# Side-chain replacements in a minibinder against RlmB

The target is the 23S rRNA (guanosine-2'-O-)-methyltransferase RlmB from Streptomyces noursei.

Target sequence: MEAADLLVAIPMAGQVESLNVGVAAGISMYELRTRMVLAMLTERIRGSLGRDLSLTGRLIRDAFDHAMREAAGLSSAQLIAMMVIAAEKRTSATELRLDLGVGSGELDALIAPLTERGWLTQDGDGYIPTPAGEQALAALWPIHQQIEQSLLADLSVDERTMLRQLLGRVQHNATALLRQR

Starting binder sequence: SDDDDEEARFWRRQLIRSDPFLYWIVKEWLRQNGFDQRYFRVEGNILYYRDADGNPKETPLEDVTVQ

Folding the sequences together gives this model.
């Protein structure tokens, strides 16, 4: 039984002695606070656009990761590592660990298969891409583009334009919330 | 400056984690055009960057292509 239901069952008109004024006021304030909390929880669950965006982002990432694993046997972390090394032309192990959020043992495990494929070489405390590695990444680009097109297939040109604008505004606000003051 | 470097690192990590292919294309585009390799960000559909002289510029991502 909700506290609000109990409060409604205590009529005040015509039976003044059934409840004193102080007790009635306390019951009314408790009921109001309870109704406000329930309304907030219900609205949060039903109307959380932020949750919808988070889920959408995770599903999209999983779709790309699945495609890259099927096409080349790369994990998300391995793809990111290769792309960063190729983009930078050289990156240190320390910087790469920071980009990936992993420890040294985890990095070594991610990198070893890439080196064995001939896609990277070690250069001092860092890694550089080989031509074979750069070619392998370039071969994945059309697959990446195909996934993008599939994700957007049911959206019109106008809907894609509007979605991009709306996402941009939300991203701007999210970035503002992340900034230090 | 230190503030500029910290800002650049923040945006680099956001892009790398969300779209490493775009990161690769943007870096190559900056290199091919002689633009600054360190101070750029992608926010929405716009690349904000610095030209060779350090002047702030922006361009839509649809114009970012590599040869």
């Amino acid at each position: 039984m909700e506290a609000a239901d109990l409060l409604v069952a205590i009529p005040m008109a015509g039976q003044v002695e059934s409840l004193n004024v102080g007790v009635a006021a306390g019951i009314s304030m408790y009921e109001l606070r309870t109704r406000m909390v329930l309304a907030m929880l219900t609205e949060r669950i039903r109307g959380s656009l932020g949750r919808d965006l988070s889920l959408t982002g995770r599903l999209i990432r999983d779709a790309f990761d699945h495609a890259m694993r099927e096409a080349a046997g790369l994990s998300s972390a391995q793809l990111i590592a290769m792309m960063v090394i190729a983009a930078e032309k050289r990156t240190s192990a320390t910087e790469l660990r920071l980009d990936l959020g992993v420890g040294s043992g985890e990095l070594d495990a991610l990198i070893a298969p890439l080196t064995e494929r001939g896609w990277l070489t070690q250069d001092g405390d860092g890694y550089i891409p080989t031509p074979a590695g750069e070619q392998a990444l370039a071969a994945l680009w059309p697959i990446h583009q195909q996934i993008e097109q599939s994700l957007l297939a049911d959206l019109s040109v106008d809907e894609r334009t509007m979605l991009r604008q709306l996402l941009g505004r939300v991203q701007h606000n999210a970035t503002a919330l992340l900034r230090q003051r | 400056s230190d503030d500029d470097d910290e800002e650049a690192r923040f945006w680099r990590r956001q892009l790398i984690r969300s779209d490493p292919f775009l990161y690769w294309i943007v870096k190559e585009w900056l290199r091919q055009n002689g633009f600054d390799q360190r101070y750029f960000r992608v926010e929405g559909n716009i690349l904000y960057y610095r030209d060779a002289d350090g002047n702030p510029k922006e361009t839509p991502l649809e114009d970012v292509t590599v040869q």

All structures and binding effects described here are computed predictions, not laboratory measurements.

## Round 1: R9K

Replacing R9 with lysine in the binder's first helix is predicted to be tolerated. The arginine forms a salt bridge with the target's E95, while the shorter lysine keeps the charge but finds no lasting partner. That bridge therefore seems to contribute little. The starting design remains the template, meaning the best design so far and the one on which the next replacement is made.

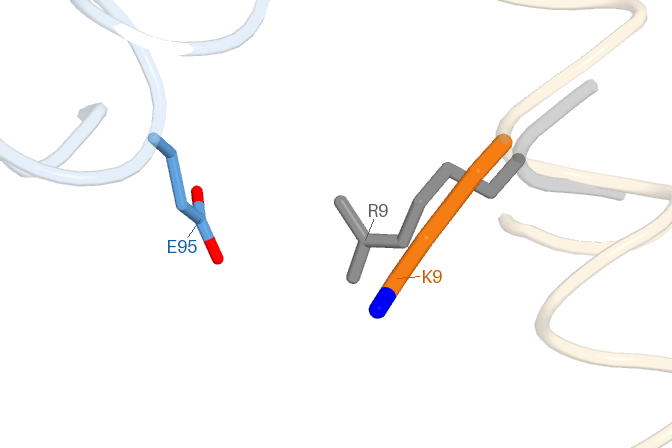
R9K beside the target's E95, with the old side chain in gray, the new one in orange and target residues in blue. Only one of the repeated predictions is pictured each time, with dashes for its possible hydrogen bonds; a bond that most other predictions lack is treated as absent in the text.

## Round 2: R13A

R13A, one turn further along the helix, is expected to make little difference. The arginine only grazes the target's L98, so there is probably little to lose when alanine falls out of contact. The template keeps R13.

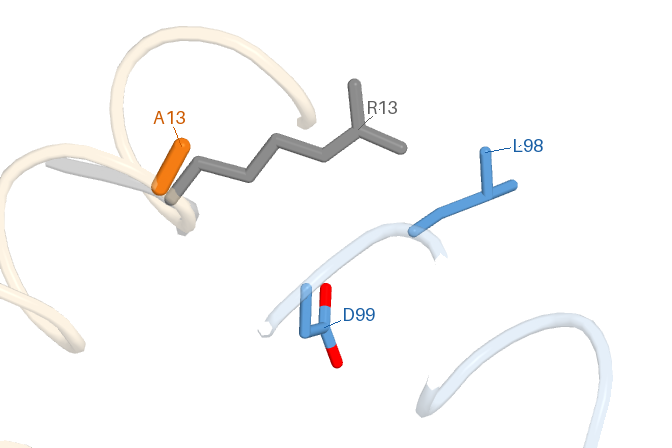
R13A, shown with L98 and D99 of the target.

## Round 3: D19S

With D19S, in the loop between its first two helices, the binder is predicted to bind more tightly. The aspartate lightly brushes the target's H144, and serine makes no consistent contact. Elsewhere, the binder's R13 gains a hydrogen bond to the target backbone at L98, while its W24 loses touch with the target's M83.

The contacts at position 19 do not explain the gain. Serine often caps the start of a helix, but so does aspartate, so the benefit may instead come from removing a charge beside a largely nonpolar patch. D19S joins the template.

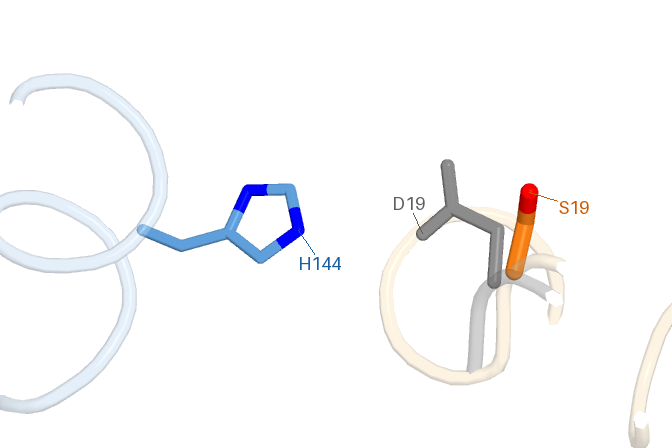
D19S near the target's H144.

## Round 4: W24Y

W24Y, in the second helix, is predicted to be advantageous. Tryptophan lies against the target's A86, A87, L137 and A138. Tyrosine keeps A86 and A87 but trades the others for M83 and W141, and the binder's I16 now reaches the target's I80.

The smaller aromatic ring plausibly fits this hydrophobic surface better and lets its neighbors settle in. The template now carries D19S and W24Y.

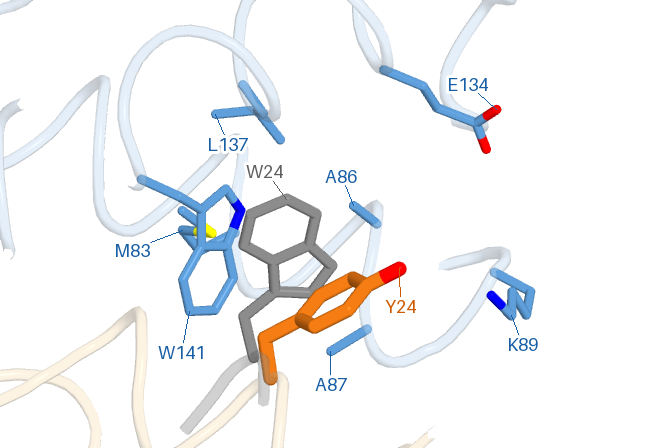
W24Y among target residues including M83, A86, A87, L137 and W141.

## Round 5: I25M

Predicted binding is essentially unchanged by I25M. At this second-helix position, branched isoleucine and flexible methionine both rest against the target's W141, suggesting that the contact does not demand a precise shape. The binder's F10 slips away from the target's L178 at no apparent cost. The replacement is not carried forward.

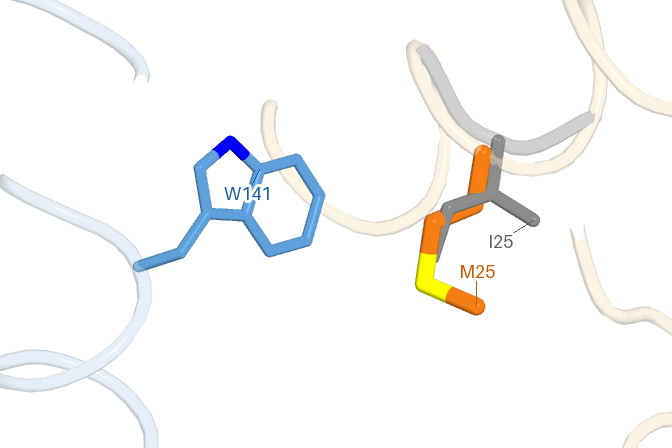
I25M next to W141 of the target.

## Round 6: F21V

F21V, near the start of the second helix, is expected to hurt. Phenylalanine sits in a pocket formed by the target's M68, M83, L140, W141 and H144, and valine no longer reaches M68 or L140.

The whole binder also shifts. Its F10 and I16 lose the target's L178 and I80, respectively, and its R17 takes over from R13 in hydrogen bonding to the target's L98 backbone. Valine is hydrophobic, but it is probably too small to fill the pocket and hold the binder in place. F21 stays in the template.

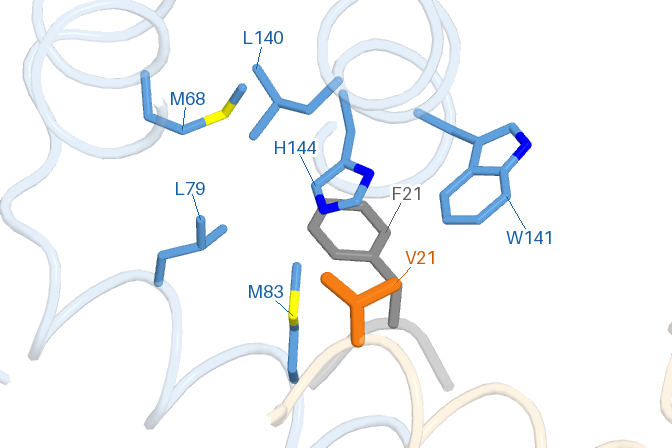
F21V with the target's M68, L79, M83, L140, W141 and H144.

## Round 7: F10W

Enlarging F10 to tryptophan in the first helix is predicted to be neutral. Either ring lies along the target's T175, L178 and R179, so the extra bulk finds no new partner. A hydrogen bond appears between the binder's R17 backbone and the target's R61, without a clear benefit. The template is unchanged.

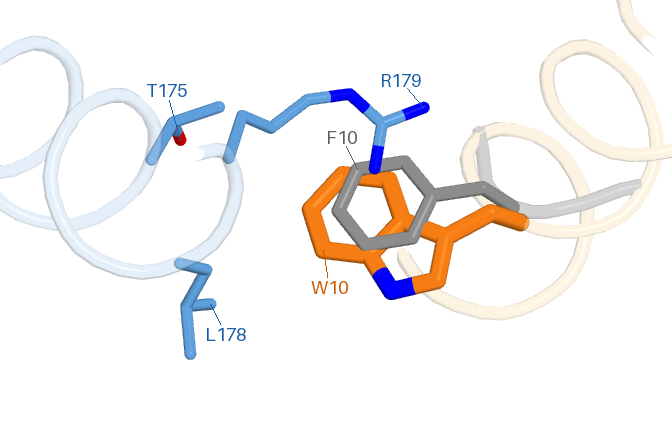
F10W alongside the target's T175, L178 and R179.

## Round 8: F21Y

The F21Y variant is predicted to bind more weakly. Tyrosine keeps all of phenylalanine's pocket contacts and adds hydrogen bonds to the target backbone at L137 and W141. Other contacts are reshuffled: the binder's Y24 and G44 pick up the target's L137 and Q171, while its R13, I16 and Y23 lose their links to the target's L98, I80 and V84.

Burying a hydroxyl takes room and strips away its water, and the new bonds may not repay that cost. Together with F21V, this suggests a pocket that is selective for both size and nonpolar character. The template retains phenylalanine.

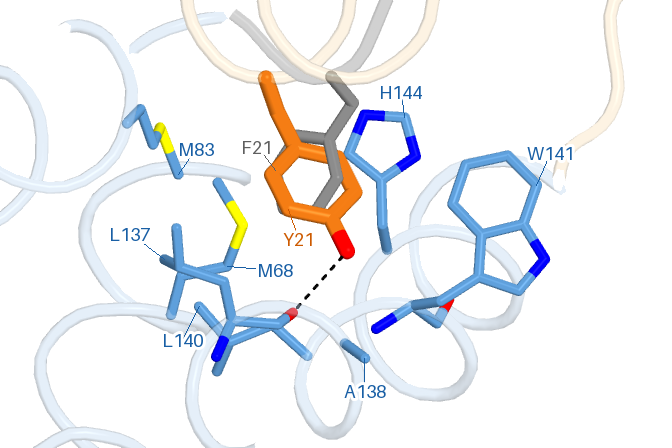
F21Y amid target residues including M68, M83, L137, L140, W141 and H144.

## Round 9: Y23F

Y23F, also in the second helix, is expected to help. Tyrosine leans on the target's V84 and A87 and hydrogen bonds to E88. Phenylalanine gives up the bond and preserves the nonpolar contacts.

The lost bond alone does not explain an improvement. One possibility is that the target's E88 is already well served by the binder's R12 and K27, leaving a plain ring as the better match for valine and alanine. Y23F enters the template alongside D19S and W24Y.

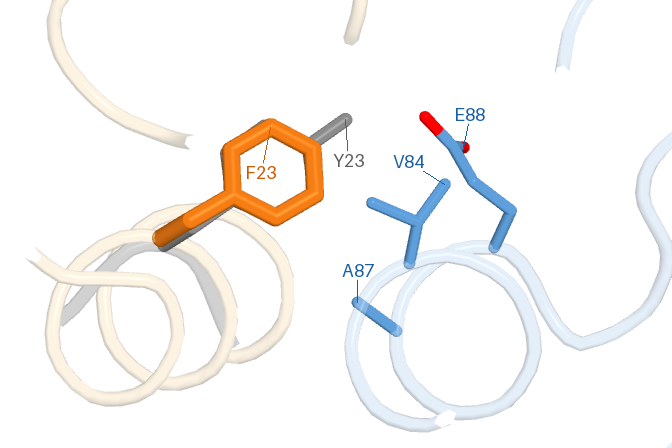
Y23F with V84, A87 and E88 of the target.

## Round 10: R12Y

R12Y, in the first helix, is predicted to be severely damaging. Arginine forms salt bridges with the target's E88 and D99. Tyrosine still touches E88 and hydrogen bonds to it, but has no charge and leaves D99 behind. The binder's R17 gains hydrogen bonds to the target backbone at L98 and D99, while its R13, I16 and P20 lose contact with the target's L98, I80 and L79.

The likely cause is that the acidic pair needs a positive charge between its members once the binder covers it. R12 remains in the template.

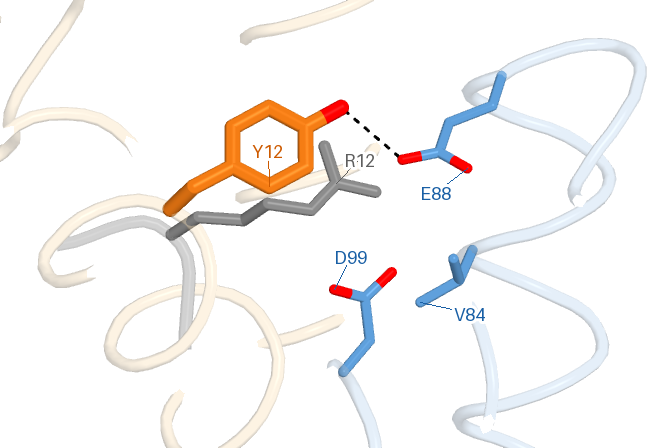
R12Y facing the target's V84, E88 and D99.

## Round 11: I16L

The first helix is predicted to tolerate I16L. Both isomers nestle against the target's I80, V84 and D99, so hydrophobic bulk seems to matter more here than where the side chain branches. The binder's F10 loses contact with the target's R179. With no gain, the template keeps isoleucine.

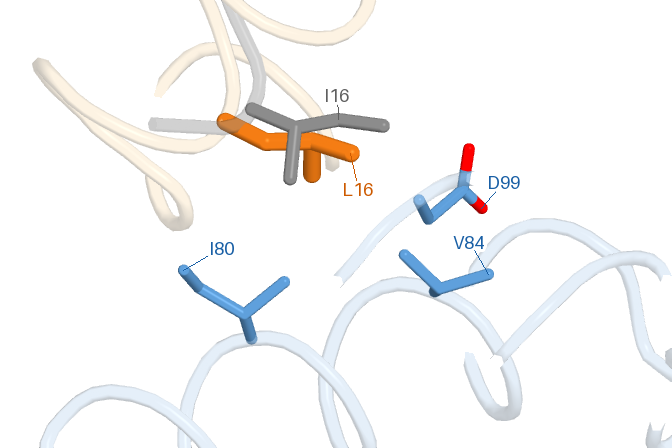
I16L against the target's I80, V84 and D99.

## Round 12: P20I

P20I, at the start of the second helix, is expected neither to help nor to hurt. Proline meets the target's L79, I80 and M83, whereas isoleucine keeps only I80 and M83. The binder's I16 also parts from the target's I80 and V84. The contacts leave it unclear why these losses cost so little. P20 is retained.

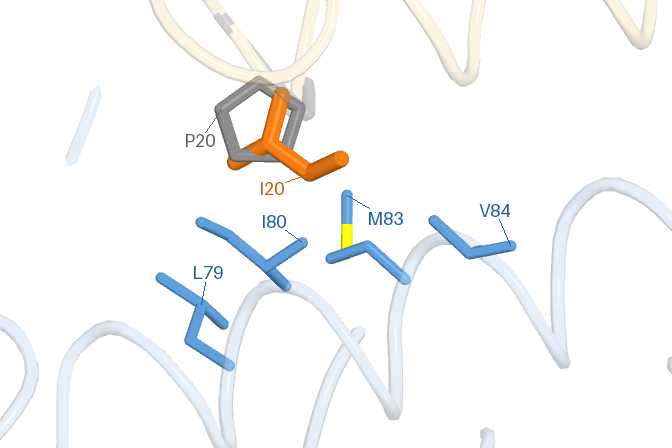
P20I beside the target's L79, I80, M83 and V84.

## Round 13: R17V

Replacing R17 with valine leaves predicted binding about where it was. In the template, this first-helix residue hydrogen bonds to the target's R61 through its backbone. Valine loses that bond and merely skims the target's I80, and the binder's F10 and R13 let go of the target's R179 and L98. These interactions appear to be secondary, and the template stands.

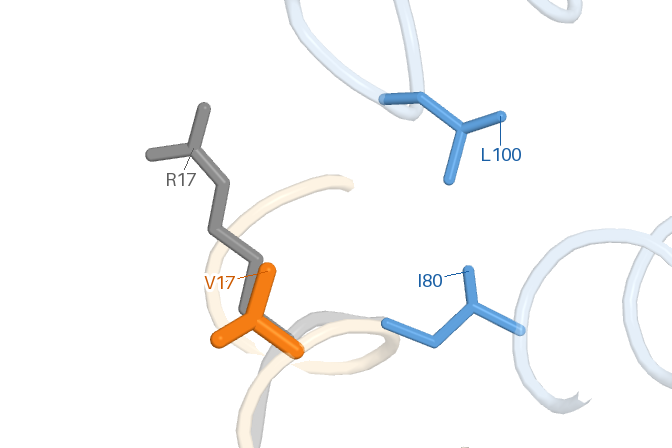
R17V near I80 and L100 of the target.

## Round 14: W11N

W11N is predicted to be tolerated. Tryptophan reaches from the first helix to the target's T175, while the small, polar asparagine has only a glancing contact with R179. The binder's R41 also ends up near that like-charged target arginine. Since so large a change has so little effect, W11 is probably peripheral. The replacement is not adopted.

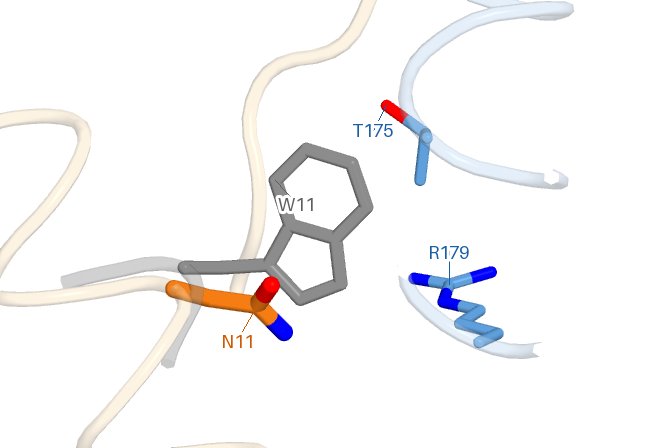
W11N with the target's T175 and R179.

## Round 15: I25Q

No real change in binding is expected from I25Q. Glutamine lies against the target's W141, as isoleucine and methionine do. The site apparently accepts a polar tip on a side chain that still offers some carbon surface. The template keeps I25.

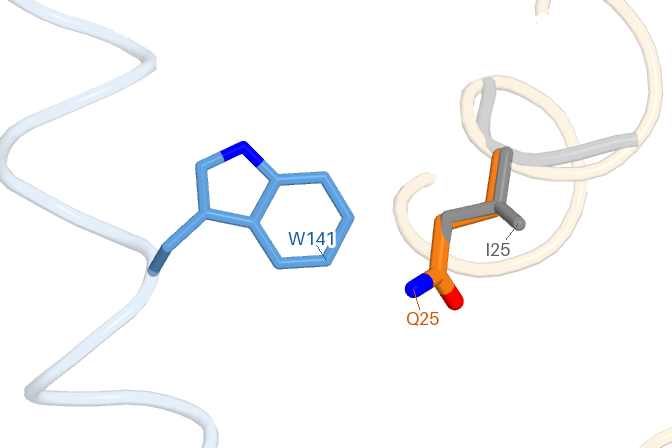
I25Q beside the target's W141.

## The resulting design

The best design of the series combines D19S, Y23F and W24Y. It is predicted to bind much more tightly than the starting design, and its interface is modelled with confidence.

Final binder sequence: SDDDDEEARFWRRQLIRSSPFLFYIVKEWLRQNGFDQRYFRVEGNILYYRDADGNPKETPLEDVTVQ

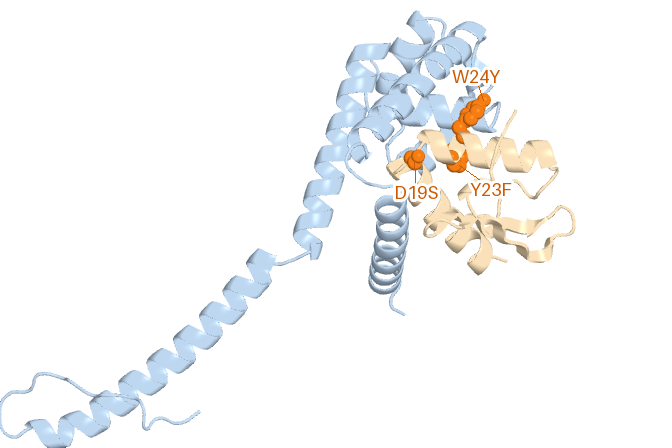
The whole final complex, with the target in pale blue, the binder in pale orange and the side chains changed by D19S, Y23F and W24Y as orange spheres.

## What RlmB wants from a binder

Among the positions tested, the predictions point to binder residues 12 and 21 as the anchors. They favor arginine at 12, bridging the target's E88 and D99, and phenylalanine at 21, filling the target pocket lined by M68, M83, L140, W141 and H144.

Around these anchors, they favor a small, uncharged serine at binder position 19, phenylalanine at 23 against the target's V84 and A87, and tyrosine over tryptophan at 24, where it reaches the target's M83 and W141. Either isoleucine or leucine suits position 16. Binder positions 9, 10, 11, 13, 17, 20 and 25 accept the individual replacements tried, with no clear gain.

The predictions argue most strongly against trading the charge at 12 for a neutral ring, and also against shrinking the ring at 21 or giving it a hydroxyl. At both 21 and 23, they prefer a plain nonpolar ring even though tyrosine offers extra hydrogen bonding.